User: The target is the hydrogenase maturation factor HypA from a Nitrospinota bacterium: MHELAVAQSMMAVVMENAAANNAKKITRIELVVGKLAGVVPDALRFCFETLKEETIAKDAALIIHEVAATAHCATCNLEREVGLYDYFCPTCEGPVFPKGGDELNVKDIEIE

The starting antibody Fv is: VH: QVQLQESGPGLVKPSETLSLTCTVSGYSDITQFYFGWIRQPPGKGLEWIGSIFTGGSTNYNPSLKTRVTISVDTSKNQFSLKLSSVTAADTAVYYCARLSRSAHNLANLTGMAFDIWGQGTMVTVSS VL: QSALTQPPSASGSPGQSVTISCTGTSSDLGDDNSVSWYQQHPGKAPKLMIYEDSKRPSGVPDRFSGSKSGNTASLTVSGLQAEDEADYYCSSLTDSGVWVFGGGTKLTVL

Computed backbone of the complex, before any changes:
Amino acid sequence: MHELAVAQSMMAVVMENAAANNAKKITRIELVVGKLAGVVPDALRFCFETLKEETIAKDAALIIHEVAATAHCATCNLEREVGLYDYFCPTCEGPVFPKGGDELNVKDIEIE
Amino acid sequence: QVQLQESGPGLVKPSETLSLTCTVSGYSDITQFYFGWIRQPPGKGLEWIGSIFTGGSTNYNPSLKTRVTISVDTSKNQFSLKLSSVTAADTAVYYCARLSRSAHNLANLTGMAFDIWGQGTMVTVSS
Amino acid sequence: QSALTQPPSASGSPGQSVTISCTGTSSDLGDDNSVSWYQQHPGKAPKLMIYEDSKRPSGVPDRFSGSKSGNTASLTVSGLQAEDEADYYCSSLTDSGVWVFGGGTKLTVL
């Protein structure tokens, strides 16, 4: 499952950083998840809740910051938010090409 | 500060099971980390045997999959390799290693690398 | 052929630059398959030199650089020094979830 692999990679990164800082507990994990990253936030959260058990992250809050992509339509001279599969301008039906929104990273962790 | 150290018998008889342990120091708990086993026959290149996400799943080289088991003992901060039905072709230096990746690119699922290696242990398969 | 192909040897004089290539199929070393590079001195464990195609771990000198274009990755060692004499391996995680290594390149400093 894609979200499980992402969650496992997130946990490994978080645990390595916590160990490097001699943390005893992880209290908060902040992620940035682009809407075009191909990851469902609710599924990712479910995987995290399972993986955190019996770790120093067991009581950590997971904060997911969703980030939209934008697309430019040269015909309409518009920037707009787009989702997965939004390939055409809603005004002129010309093609648009998304920018950004593919982020998937650990922004911050809080430790004790 | 993190160190990996292989241990186990240096000599194994044909048809028996090769069994190695990797002891991980520098962590209080090795749960939720990626580790792997790699081997190198004398004078030859590197071959991946398998990897484990501790507390989760294993992934094995298809050429070895029917003979290999990787497991973890979190109480001892150890993970292990068992390779059954060995032959002379299994004679090699065996390494354990940590797989790691950047926090800034979780979308790159193939972006892991073996960043910390044990010193290696030679295993000879001989009657 | 899922193996990564490297030249068996490379050489250069002190202070020169040498580039080692690593070629695979699109499923083994294409756009979705990051490359890593390892240095191995005789009798020693491999050491990670490059990950994610071009990134250096802490402690690796910036005279080591990596790139990837198409299905070919390159490791460049500039300002060659005697201690750079070693075997070099490329590696990737393939589309089938298998780790593969190149056959290795013996780098000689003349």

Expert: All structures here, and all verdicts on binding, are computed rather than measured.

User: Numbering each chain sequentially, what does HC D29->N/S57->G/R98->E/L109->I do?

Expert: This variant is predicted to bind far more weakly than the start, and has no reliable pose. In the start, HC R98 in CDR-H3 lies against target E16, while the other three positions only graze HypA. A glutamate there may repel E16, though the combined edits prevent assigning blame.

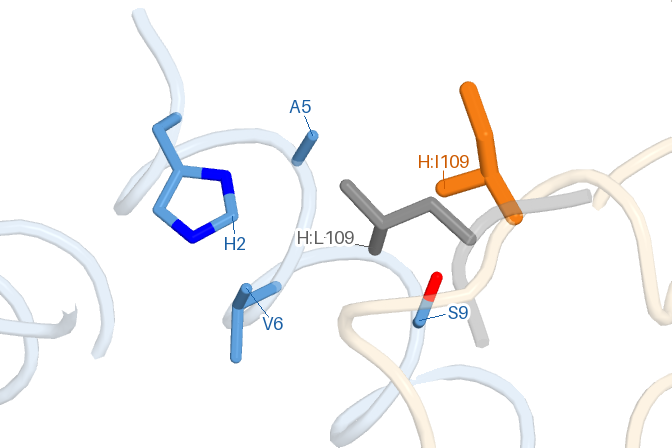
HC L109->I overlaid on the starting pose near target H2, V6 and S9, with the old side chain gray, the new one orange and target residues blue. These views use one predicted model apiece and draw its polar contacts as dashes; the text follows the consensus of the predictions, so the two can differ.

User: What about HC H104->K?

Expert: Computed binding goes down sharply. HC H104, in CDR-H3, only brushes target N105, and the lysine variant cannot be placed with confidence. So light a contact does not explain the loss.

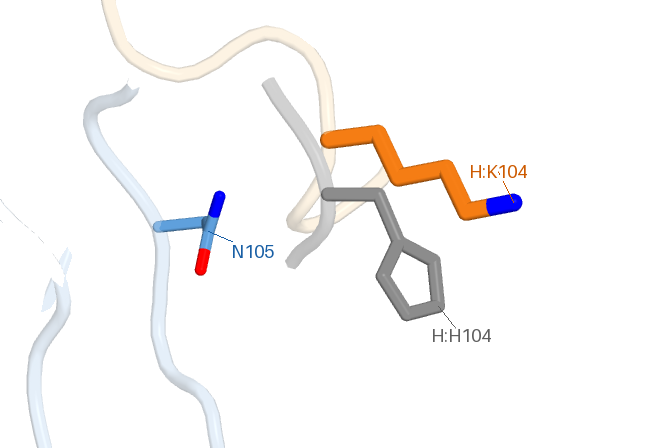
HC H104->K beside target N105.

User: And HC R98->S/R101->K?

Expert: It scores far below the start, with no dependable pose. HC R101 in CDR-H3 hydrogen-bonds to target S9 and rests on V13, both helical residues. Lysine keeps the charge but lacks arginine's broad hydrogen-bonding tip, while serine at HC 98 removes a positive charge beside target E16. Either could matter.

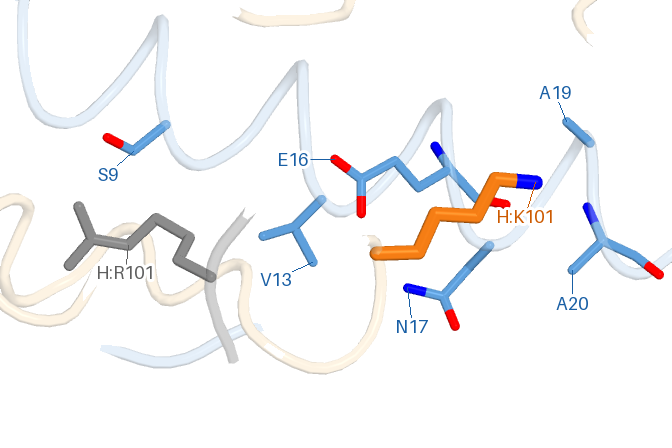
HC R101->K overlaid on the starting pose near target S9, V13 and E16.

User: How does HC L106->Y fare?

Expert: It is predicted to diminish binding greatly. HC L106 in CDR-H3 sits between target helix residues S9 and M10 and strand residues L104 and N105, pairing its backbone with that of L104. The variant has no trustworthy pose, perhaps because a large ring with a polar tip fits this space poorly.

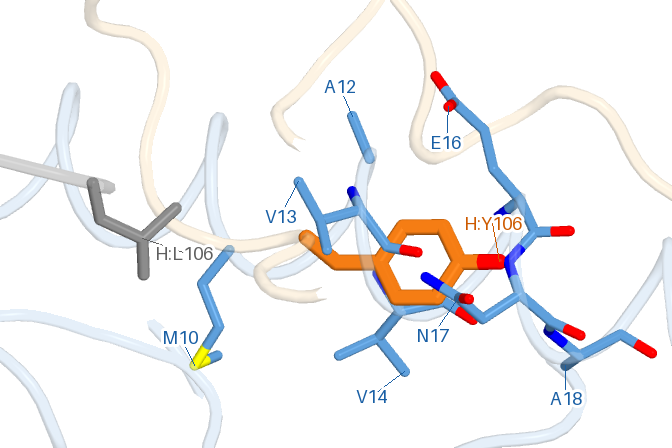
HC L106->Y overlaid on the starting pose near target M10, V13 and V14.

User: What happens with HC Y34->Q/F53->L?

Expert: Computed binding falls steeply. In the start, HC Y34 in CDR-H1 covers target Q8 and A12, and HC F53 in CDR-H2 also meets Q8. Losing both rings plausibly removes broad surfaces that cradle the helix, but the new contacts are uncertain.

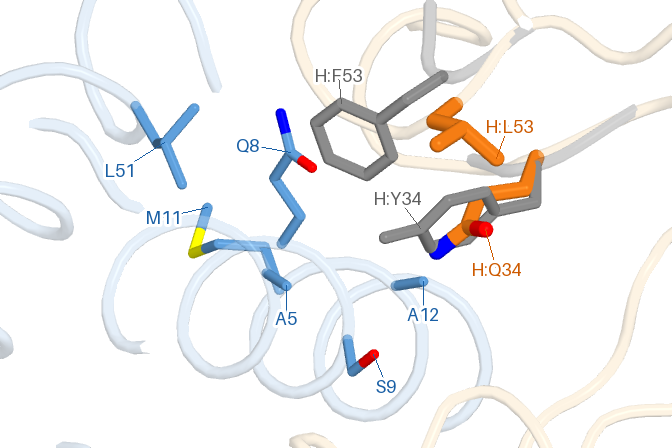
HC Y34->Q/F53->L overlaid on the starting pose near target Q8 and A12.

User: And HC Y34->T/A103->K?

Expert: The pair scores far below the start and yields no clear pose. Threonine may be too short to cover target Q8 and A12. HC A103 in CDR-H3 makes a backbone hydrogen bond with target V106, which a long, charged side chain might disturb.

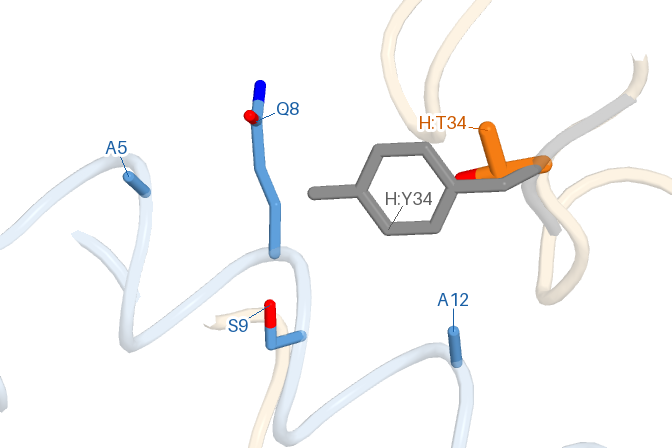
HC Y34->T overlaid on the starting pose near target Q8 and A12.

User: What does HC S57->G/S100->R/A103->Y/L106->F give?

Expert: Much weaker predicted binding, without a reliable pose. HC S57 in CDR-H2 only skims target Q8, but HC S100 in CDR-H3 hydrogen-bonds to target E16, and HC A103 and L106 pair with the target strand. Enlarging these three CDR-H3 residues may crowd the interface.

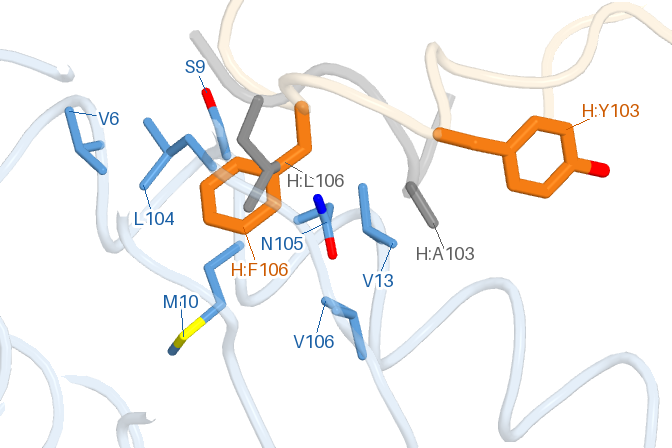
HC A103->Y/L106->F near target M10, L104 and V106.

User: What about HC L106->W?

Expert: It is predicted to bind more weakly than the start, which remains the incumbent. Where tryptophan settles is uncertain. As with tyrosine, a rigid ring probably suits the space between target M10 and L104 less well than leucine does.

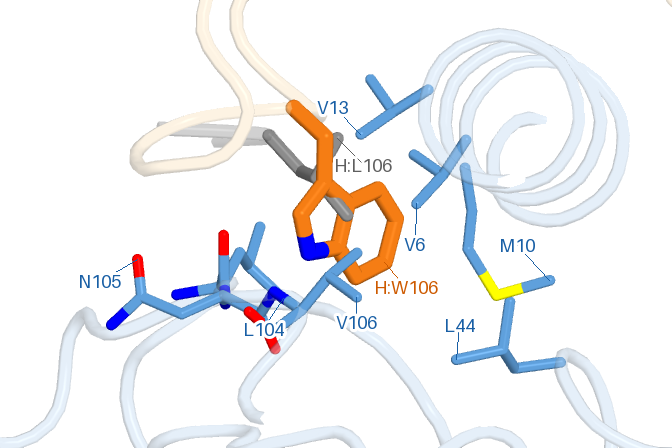
HC L106->W near target V6, M10 and L104.

User: And HC F33->S/L99->Q/R101->M/L109->Q?

Expert: Computed binding goes far down, and no convincing pose emerges. The edits remove the CDR-H1 ring of HC F33 from target M15 and E16, and the HC R101 group that bonds to target S9. These seem likelier causes than HC L99 and L109, which hardly reach HypA, but no edit is isolated.

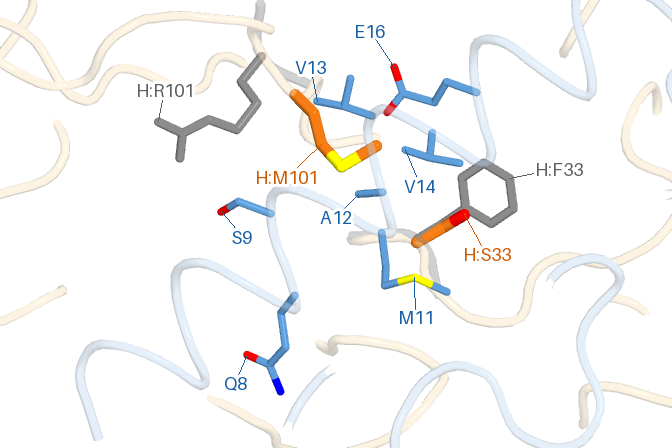
HC F33->S/R101->M overlaid on the starting pose near target S9, V13 and E16.

User: How does HC Q32->F fare?

Expert: It is predicted to bind more tightly and becomes the incumbent. HC Q32 in CDR-H1 lies among target M11, M15, L51 and T55, hydrogen-bonding to the L51 backbone. Phenylalanine gives up that bond but keeps the same neighbours, suggesting that this largely nonpolar patch prefers a hydrophobic ring to an amide.

Elsewhere, HC L106 gains contact with target V6 and V106 and a backbone hydrogen bond to S9. Packing is lost between HC Y34 and target Q8, HC R101 and target S9, and HC A107 and target L104.

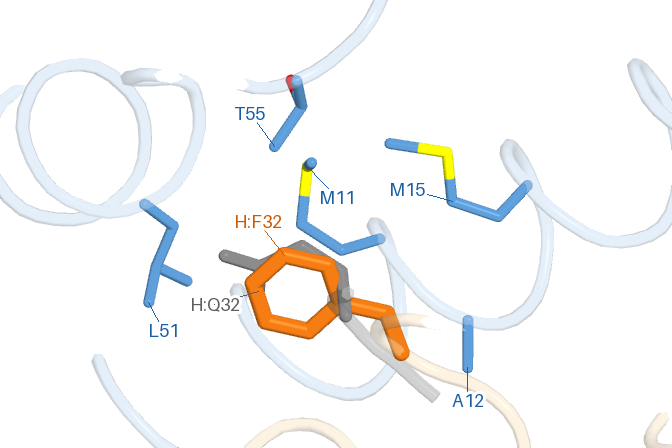
HC Q32->F among target M11, M15, L51 and T55.

User: What does adding HC G55->A/L109->N do?

Expert: Computed binding goes up, so both edits join the incumbent. HC 55 in CDR-H2 grazes target Q8 before and after, while HC 109 in CDR-H3 loses its faint contact with target S9. Neither explains the gain, which may be indirect: HC F33 now reaches target A19, and HC R101 gains a backbone hydrogen bond to target E16, although HC A103 loses its bond to target V106.

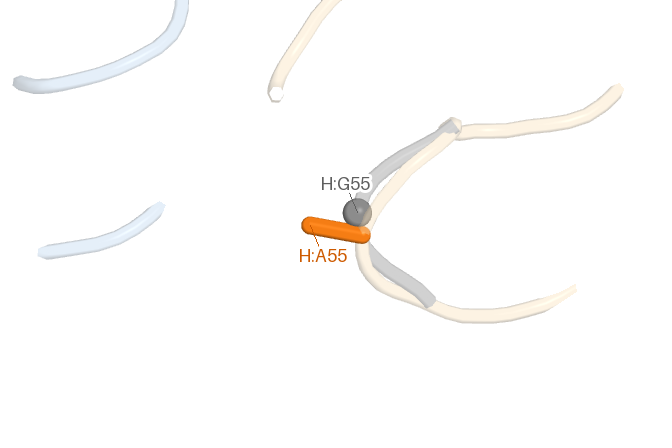
HC G55->A, with no target residue near enough to be drawn.

User: And HC A107->S?

Expert: Predicted binding is about the same, so the incumbent stays. Either small side chain at this CDR-H3 position only brushes target L104. HC A103 regains its bond to target V106 while HC F33 leaves target A19, changes that may offset each other.

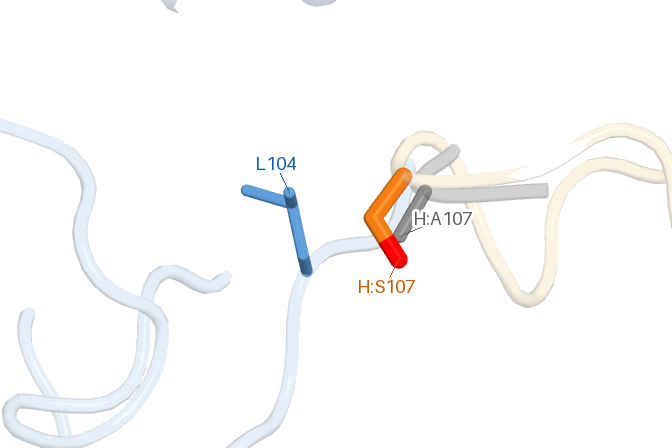
HC A107->S beside target L104.

User: What about HC R101->L/L106->I?

Expert: It scores far below the incumbent. Leucine at HC 101 keeps target V13 and the backbone bond to E16, but loses S9. Isoleucine at HC 106 still meets target V6, S9, M10 and L104, but loses N105, V106 and the backbone pairing with L104. HC R98 also leaves target E16. Isoleucine branches closer to the backbone and may hinder strand pairing, though either edit could be responsible.

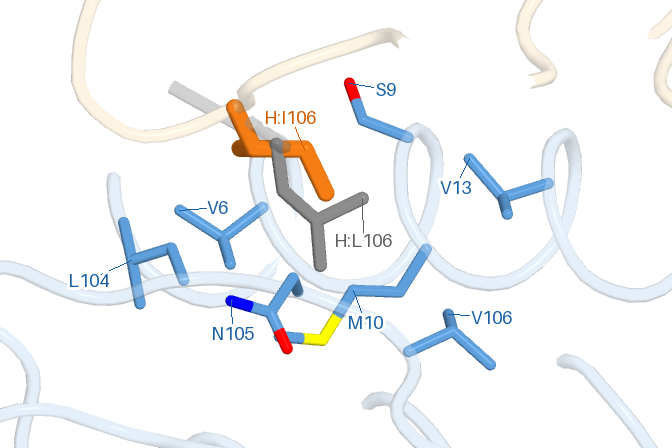
HC L106->I near target M10, L104, N105 and V106.

User: What happens with HC S28->P/H104->K/T110->H/G111->N?

Expert: This set is predicted to boost binding and becomes the incumbent. HC K104 lies against target N105, which histidine only grazed. HC 28 in CDR-H1 and HC 110 and 111 in CDR-H3 make no lasting target contact, before or after. Backbone hydrogen bonds form between HC A103 and target V106, and between HC N105 and target L104, so the loop may align better with the strand. HC H104->K alone sharply lowers the start's computed binding, so any benefit from lysine apparently depends on other edits.

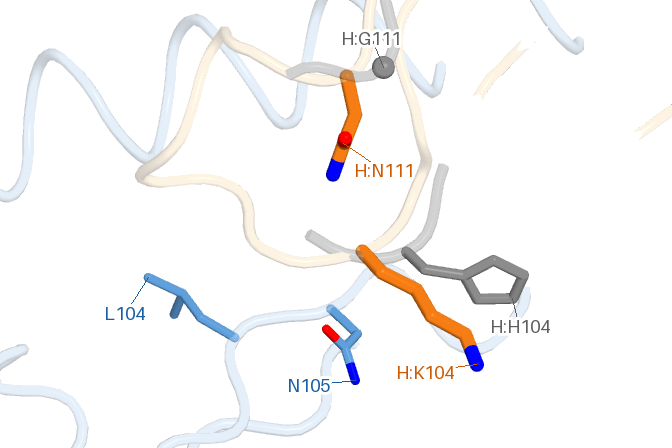
HC H104->K/G111->N with target L104 and N105.

User: Which design is best overall, and what does this target want?

Expert: The best carries HC S28->P/Q32->F/G55->A/H104->K/L109->N/T110->H/G111->N, with LC unchanged: VH: QVQLQESGPGLVKPSETLSLTCTVSGYPDITFFYFGWIRQPPGKGLEWIGSIFTAGSTNYNPSLKTRVTISVDTSKNQFSLKLSSVTAADTAVYYCARLSRSAKNLANNHNMAFDIWGQGTMVTVSS VL: QSALTQPPSASGSPGQSVTISCTGTSSDLGDDNSVSWYQQHPGKAPKLMIYEDSKRPSGVPDRFSGSKSGNTASLTVSGLQAEDEADYYCSSLTDSGVWVFGGGTKLTVL

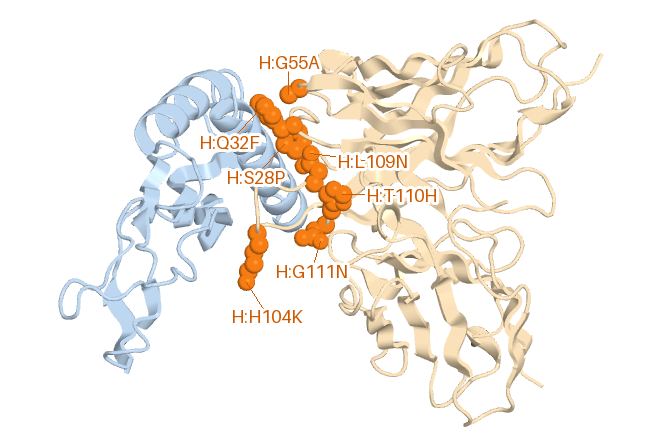
The whole final complex, with HypA pale blue, the Fv pale orange and side chains that differ from the start as orange spheres.

It is predicted to bind far more tightly than the start, through an HC interface modelled with moderate confidence.

On the target's helical face, the predictions favor a hydrophobic ring at HC 32 against target M11, M15 and L51. They also favor keeping aromatic HC F33, Y34 and F53 along the helix, and HC R101 hydrogen-bonded to target S9. Target E16 takes a salt bridge from HC R98 and a hydrogen bond from HC S100, though HC D115 leaves a like charge nearby. Support for these retained residues comes only from contacts and combined edits.

Along target L104 to V106, the predictions favor backbone pairing with HC A103, N105 and L106, with that leucine tucked between helix and strand. They argue against aromatics at HC 106 and, less directly, against removing the rings along the helix or the positive charge beside target E16.